# Designing a minibinder for an aromatic surface

Tyrosine and tryptophan pose a double problem for a binder: their broad rings invite nonpolar packing, while their hydroxyl and NH groups need partners when shielded from water. Both occur at the site considered here, on a RICIN domain-containing protein from Saccharopolyspora.

Target sequence: MTALFGMSFAAAGAVSPSDLRIVNSSTEGSLLPYGYGNNSNDGIYMYAWNPSATAAGDEWALDGSGGYYLIRNNKTGKCLKPGGQYYGKTSLTQGECRNVPEFQWSLSSRSFGSDEYKIVSRSTEQVVAPYYGNALNEVVVLEPNTDQDKNWWIIRNS

Starting 63-residue minibinder: MSERIDARKAGIDLEADDPPMIISQLLTAAQEAPDEALREAYFEAAERVREDPDATIEELRRQ

This is the structural model for those sequences.
Amino acid sequence: MTALFGMSFAAAGAVSPSDLRIVNSSTEGSLLPYGYGNNSNDGIYMYAWNPSATAAGDEWALDGSGGYYLIRNNKTGKCLKPGGQYYGKTSLTQGECRNVPEFQWSLSSRSFGSDEYKIVSRSTEQVVAPYYGNALNEVVVLEPNTDQDKNWWIIRNS
Amino acid sequence: MSERIDARKAGIDLEADDPPMIISQLLTAAQEAPDEALREAYFEAAERVREDPDATIEELRRQ
């Protein structure tokens, strides 16, 4: 992380690049690591979770570099990466933060002026989504990069 | 010994051949649990279904 002044999520104005919630636009589930942020092991799965819960593990920071972001959990200190297979889909997991394609994500706006984004993996070109997109509490996976409703996340300060 | 949950009483559809749905339902039960011990038990059950679905679902059916 050597070019900080050129890399910022603050292009969305009042949004700070830390203390963010990542909430599914269609199901309203908040992105959360297994264990509510109390488990910092590599390879644990990410979940969508009810944002009204008192668990503190659903706060994230975006560390920008070269047009990509590392997405770091404030509580575990780990960064999002693609994982192994989960019932035919690539899982979303965490690992030690490294500024390489496996940990790098771009944000693709749903429309001009929208606060809804697809979160696109640099390494797989897939997007973050809940497995079915029909419940608050689901395992979060990577899906083909399409515009289906479950693929959109609101990223904002907590 | 092992923490007991009553998955059928909690509304988990153990007869559906759909482990991702069963995992989602167990996670919802964890969210709605009245105390931390029961919440952890539902989370653990969901993780066990993820790791070994056939054995875990059969175990839950027998409870």

All structures and binding outcomes below are computed, not measured. Each variant mutates the running best, which is initially the starting design.

## 1. E47I

Glu47, in the binder's second helix, rests against target Tyr34. With isoleucine there, the predicted grip loosens. No reliable pose emerges, so the cause is unclear, and glutamate stays.

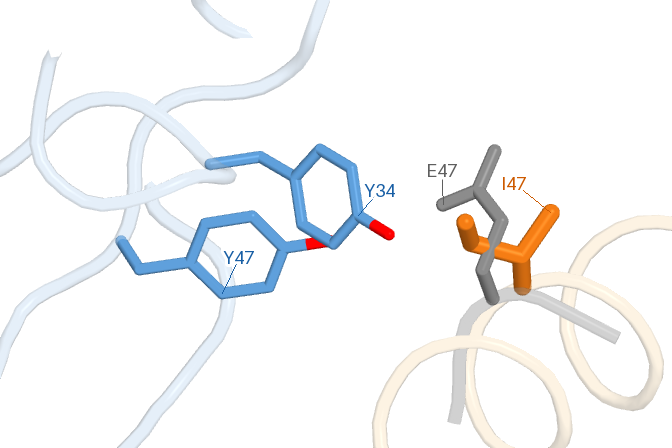
E47I beside target Tyr34 and Tyr47, with the old side chain gray, the new one orange and target residues blue. Here and below, any dashes link polar atoms that lie close in one sampled model; only those that persist from model to model count as bonds in the text.

## 2. D18S

Binder Asp18, in a loop, hydrogen-bonds to target Tyr132. Due to D18S, the modelled interaction is undermined. The variant cannot be placed with confidence, but a shorter, neutral serine may be a poorer partner for the tyrosine.

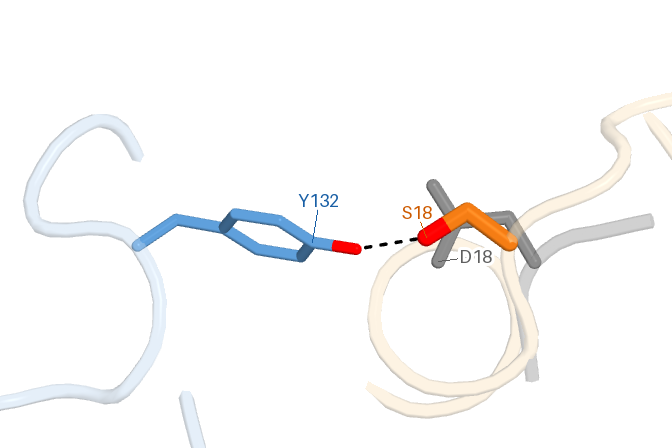
D18S beside target Tyr132.

## 3. T28P

Thr28, in the binder's first helix, hydrogen-bonds to target Asn137. With T28P in place, predicted binding falls sharply, and the pose is uncertain. Proline lacks both the hydroxyl and a backbone NH, so it probably disturbs the helix as well as the contact.

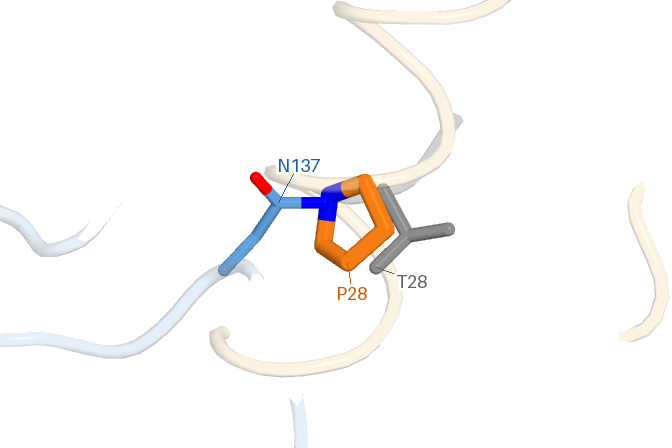
T28P laid onto the earlier design's pose, near target Asn137.

## 4. P20F

Binder Pro20, early in the first helix, nestles among target Tyr87, Tyr131 and Tyr132. The binder carrying P20F is predicted to underperform the running best by a wide margin. No dependable pose results; the phenyl ring may be too bulky for this space.

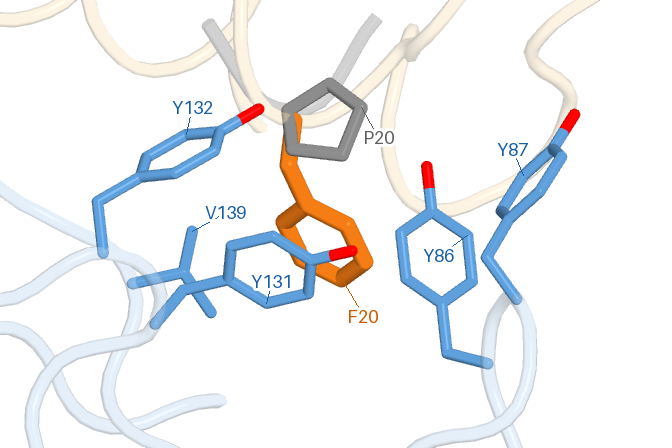
P20F among target Tyr86, Tyr87, Tyr131 and Tyr132.

## 5. L27K

Binder Leu27, in the first helix, lies against target Tyr47, Trp49, Asn137 and Glu138. In silico, L27K should lower affinity. Its contacts are unresolved, but burying a charge plausibly costs more than the nearby glutamate can repay. The starting design remains the running best.

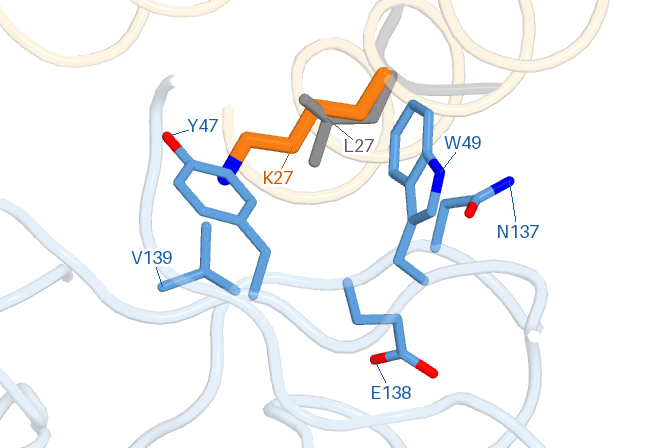
L27K laid onto the earlier design's pose, near target Tyr47, Trp49, Asn137 and Glu138.

## 6. I23V and F43W

Binder Ile23, in the first helix, contacts target Tyr86, while Phe43, in the second, meets target Tyr34, Tyr36 and Trp49. The predicted grip of the double variant tightens, and both mutations are carried forward.

Binder Val23 only grazes target Tyr47, Tyr86 and Val139. Binder Trp43 keeps the phenylalanine's partners, adds target Leu32 and Tyr47, and hydrogen-bonds to Tyr36. The broader ring may help, although this variant cannot separate the two mutations.

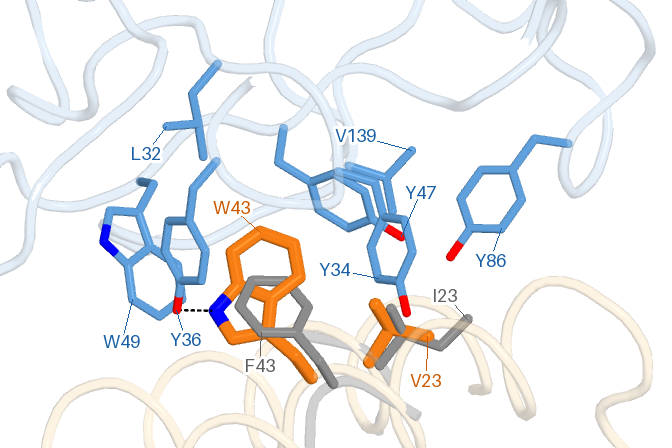
I23V and F43W with target Leu32, Tyr34, Tyr36, Tyr47, Trp49 and Tyr86.

## 7. W43N

Binder Trp43 now spans target Leu32, Tyr34, Tyr36, Tyr47 and Trp49. Due to W43N, the computed interaction is severely undermined, leaving no trustworthy pose. A small polar amide presumably cannot cover this largely aromatic patch.

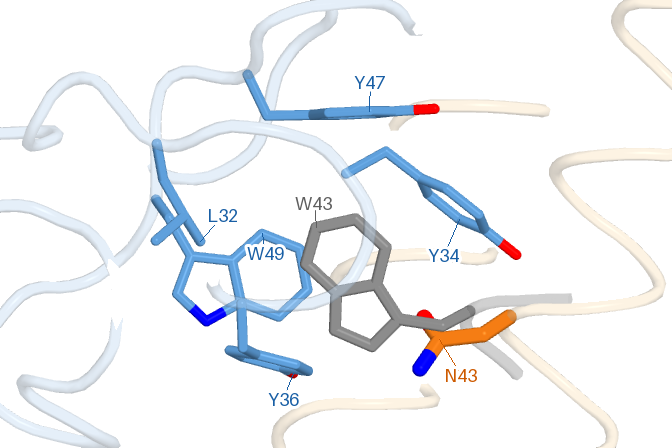
W43N with target Leu32, Tyr34, Tyr36, Tyr47 and Trp49.

## 8. P20A

In the running best, Pro20 touches target Tyr86, Tyr87, Tyr131 and Tyr132. With P20A in place, predicted binding falls. Alanine misses Tyr132, and binder Ala30 leaves target Trp49, although the binder backbone gains hydrogen bonds to target Tyr132 and Tyr87. Together with P20F, this suggests a space suited to proline's compact, rigid ring.

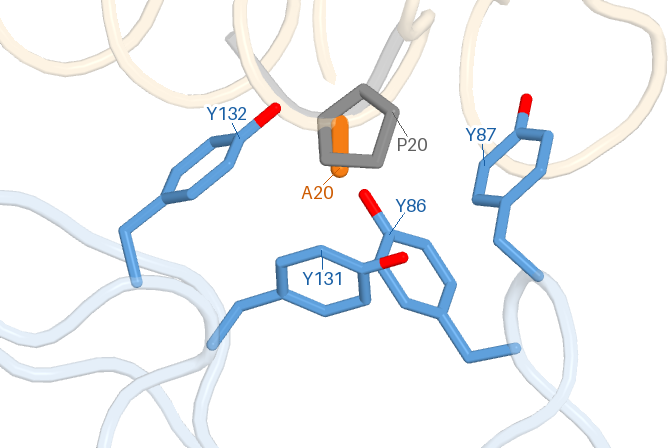
P20A among target Tyr86, Tyr87, Tyr131 and Tyr132.

## 9. P19V

Binder Pro19 opens the first helix and leans on target Tyr87. The P19V variant far outperforms the running best in predicted binding and replaces it. Valine meets the same tyrosine, while binder Pro53 loses its packing there, so the contacts do not explain the gain. Greater backbone freedom is one possibility.

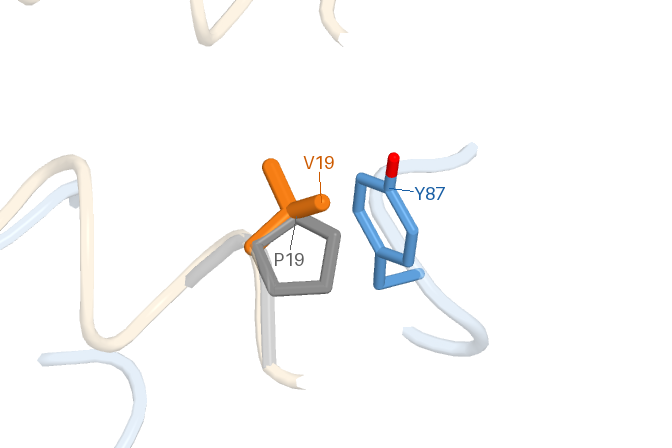
P19V beside target Tyr87.

## 10. M21Q

Binder Met21, in the first helix, only brushes target Tyr132. In silico, M21Q should raise affinity, and it joins the running best.

Glutamine hydrogen-bonds to Tyr132, while binder Asp18 lets go of it. Binder Ser24 trades its bond to the backbone of target Asn137 for packing against Tyr132. The backbone of binder Leu27 now bonds to Asn137, and binder Gln31 reaches target Leu136. The benefit may come from both the amide and this rearrangement.

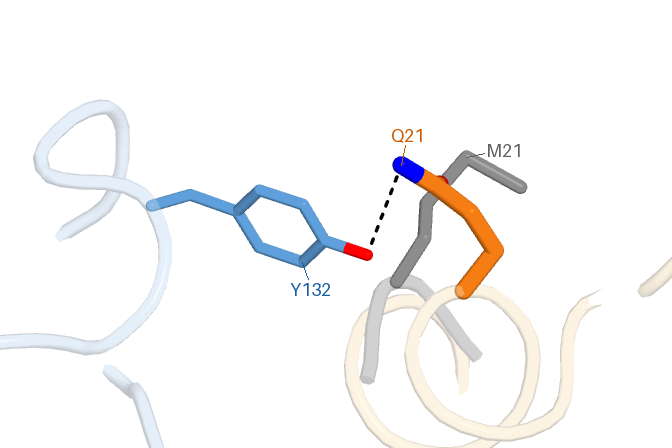
M21Q beside target Tyr132.

## 11. R50G

Binder Arg50, in the second helix, lies against target Tyr45 and Tyr86 and hydrogen-bonds to the former. The modelled grip of the R50G variant loosens greatly. Glycine offers only a backbone bond to target Tyr87, and binder Gln21 loses its bond to target Tyr132. Removing arginine's long chain and polar tip is the likely cause, perhaps compounded by a less stable helix.

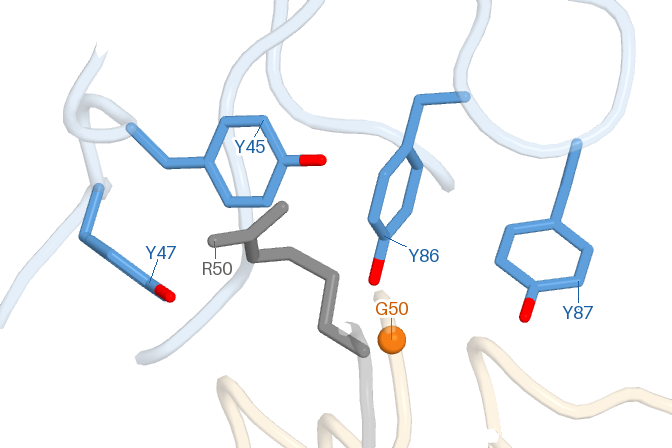
R50G with target Tyr45, Tyr86 and Tyr87.

## 12. L27D and R39E

Binder Leu27 contacts target Tyr47, Trp49, Asn137 and Glu138; binder Arg39, in the second helix, contacts target Trp49 and Ala53. Due to L27D and R39E together, the predicted interaction is badly undermined, with no reliable pose. Aspartate may be repelled by target Glu138, but neither mutation's share can be isolated.

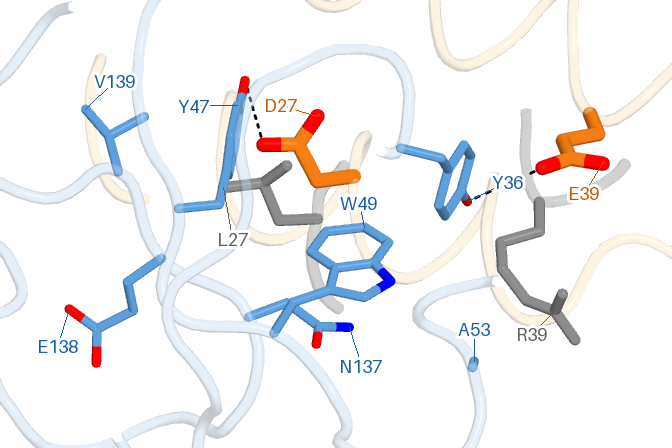
L27D and R39E with target Tyr47, Trp49, Ala53, Asn137 and Glu138.

## 13. E47R and R50F

Binder Glu47 now touches target Tyr34 and Tyr47, hydrogen-bonding to the latter, while binder Arg50 engages target Tyr45 and Tyr86. With E47R and R50F in place, computed binding falls steeply.

The new arginine retains only Tyr34. Phenylalanine meets target Tyr45, Tyr86 and Val139 but makes no hydrogen bond. Packing alone apparently cannot replace the lost polar contacts, though either mutation could dominate.

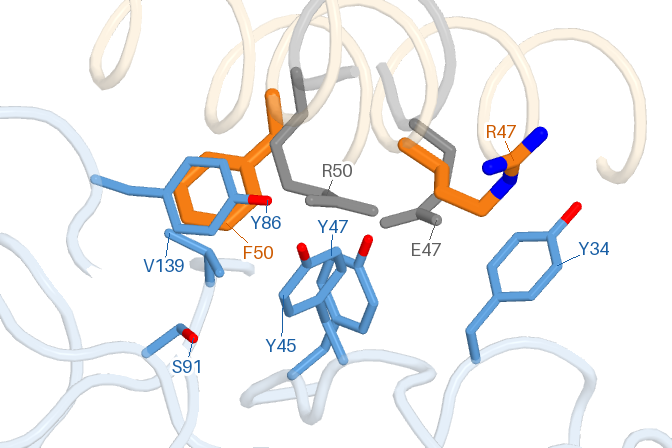
E47R and R50F with target Tyr34, Tyr45, Tyr47, Tyr86 and Val139.

## 14. V23L and R50H

Binder Val23 lightly contacts target Tyr86 and Val139, and binder Arg50 bridges target Tyr45 and Tyr86. Carrying V23L and R50H, the binder is predicted to fall far short of the running best. Its placement is uncertain. Leucine might crowd the site or histidine might lack reach, and this variant cannot distinguish the two.

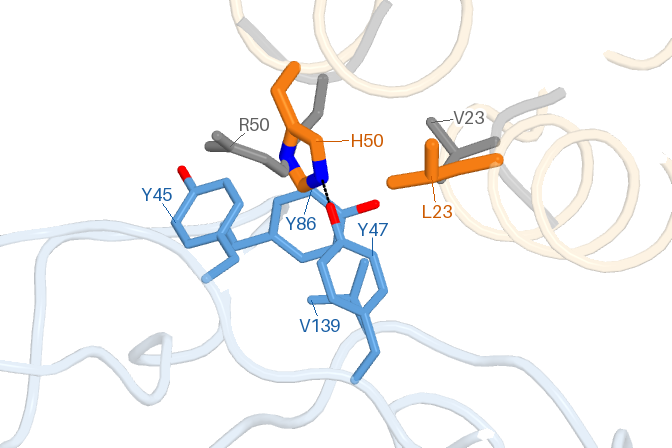
V23L and R50H with target Tyr45, Tyr86 and Val139.

## 15. L27Q

Binder Leu27 sits against the rings of target Tyr47 and Trp49, beside Asn137 and Glu138. In silico, L27Q should lower affinity substantially. No credible pose is found. Since a neutral amide is disfavored as well as lysine, the position probably needs a nonpolar side chain.

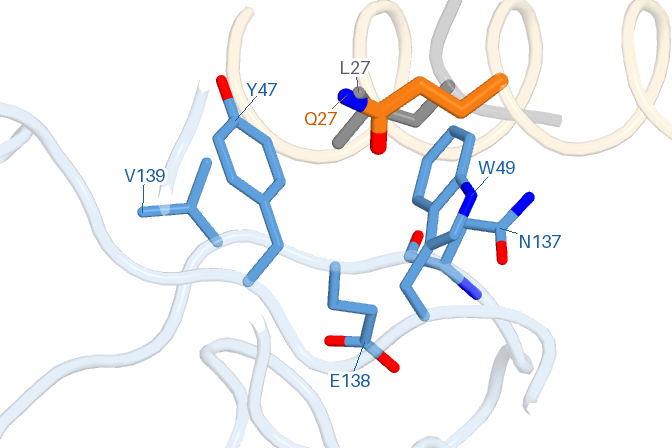
L27Q with target Tyr47, Trp49, Asn137 and Glu138.

## 16. Q21R

Binder Gln21 hydrogen-bonds to target Tyr132. The predicted grip of the Q21R variant loosens markedly. Arginine touches the tyrosine without that bond, and the neighboring contacts gained with M21Q disappear. Neither methionine nor arginine makes the bond, which suggests that glutamine's length and amide geometry matter.

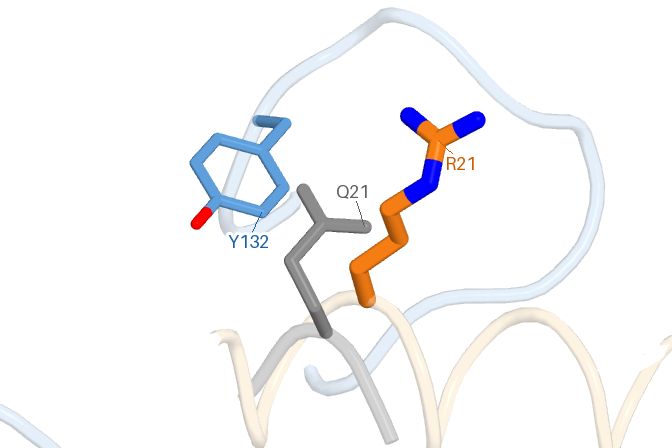
Q21R beside target Tyr132.

## 17. W43F

Binder Trp43 now covers target Leu32 through Tyr36, plus Tyr47 and Trp49. Due to W43F, the modelled interaction is undermined. Phenylalanine keeps the aromatic partners but misses target Pro33 and Gly35, and binder Gln21 loses its hydrogen bond. This reversion isolates a benefit of tryptophan, most likely its larger surface.

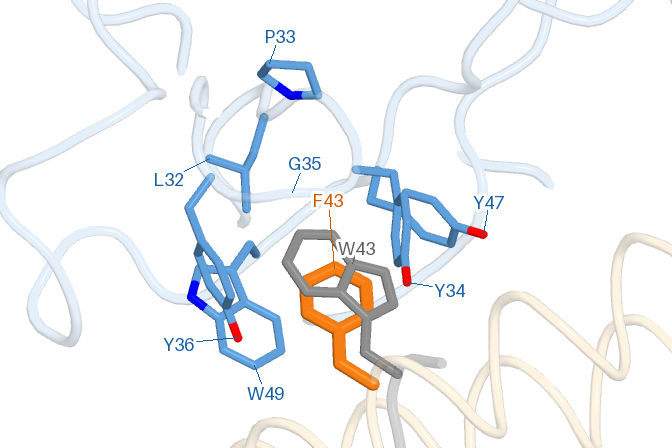
W43F with target Leu32 through Tyr36, Tyr47 and Trp49.

## 18. P53D

Pro53, in the binder's third helix, skims target Tyr87. With P53D in place, predicted binding falls heavily. Aspartate gains a hydrogen bond to Tyr87, but binder Pro20 leaves target Tyr86, and binder Gln21 and Ser24 lose their hold on target Tyr132. The new bond seems to come at the expense of the wider fit.

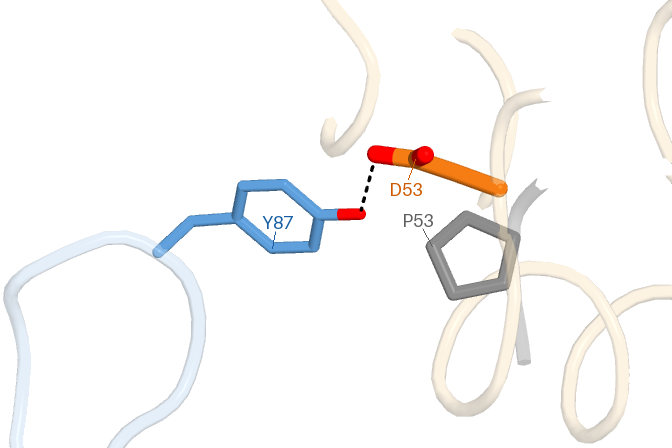
P53D beside target Tyr87.

## 19. V19R

Binder Val19 rests on target Tyr87. The V19R variant is expected to bind less well than the running best. Arginine still meets Tyr87, but binder Gln21 loses its bond to target Tyr132, and binder Glu40 leaves target Tyr36. Proline, valine and arginine all reach the same ring, so valine's advantage may lie in how the helix settles.

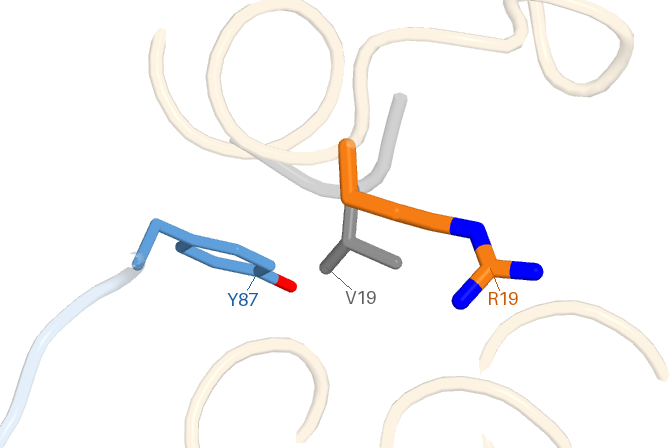
V19R beside target Tyr87.

## What this target asks of a binder

The overall best is variant 10, which carries P19V, M21Q, I23V and F43W. It is predicted to bind far better than the starting design, and its interface is modelled with confidence.

Final sequence: MSERIDARKAGIDLEADDVPQIVSQLLTAAQEAPDEALREAYWEAAERVREDPDATIEELRRQ

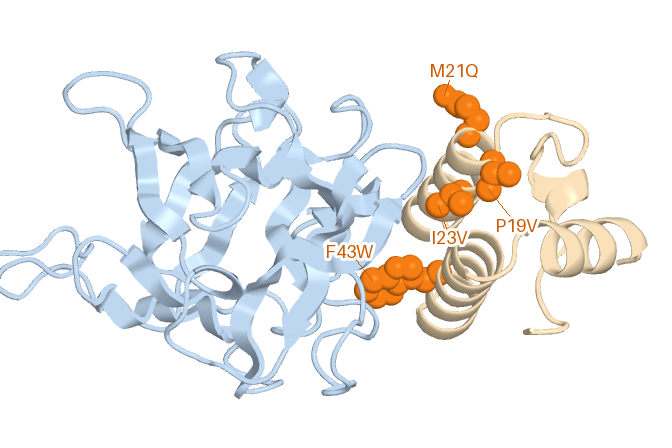
The final complex, with the target pale blue, the binder pale orange and side chains that differ from the start as orange spheres.

The predictions favor a nonpolar core on the binder's first two helices, with leucine at position 27 and tryptophan at 43, both against target Tyr47 and Trp49. Near target Tyr87, they favor compact binder residues: valine at 19 and proline at 20 and 53. Valine at 23 is retained, but its own contribution is untested.

Around this core, the predictions favor polar side chains that reach the target's tyrosines. Binder Gln21 hydrogen-bonds to target Tyr132, binder Glu47 to target Tyr47, and binder Arg50 to target Tyr45.

They disfavor polar or charged residues at binder position 27, smaller side chains at 43, arginine at 19 or 21, serine at 18, proline at 28 and removal of Arg50. An added hydrogen bond appears worthwhile only when the surrounding fit survives.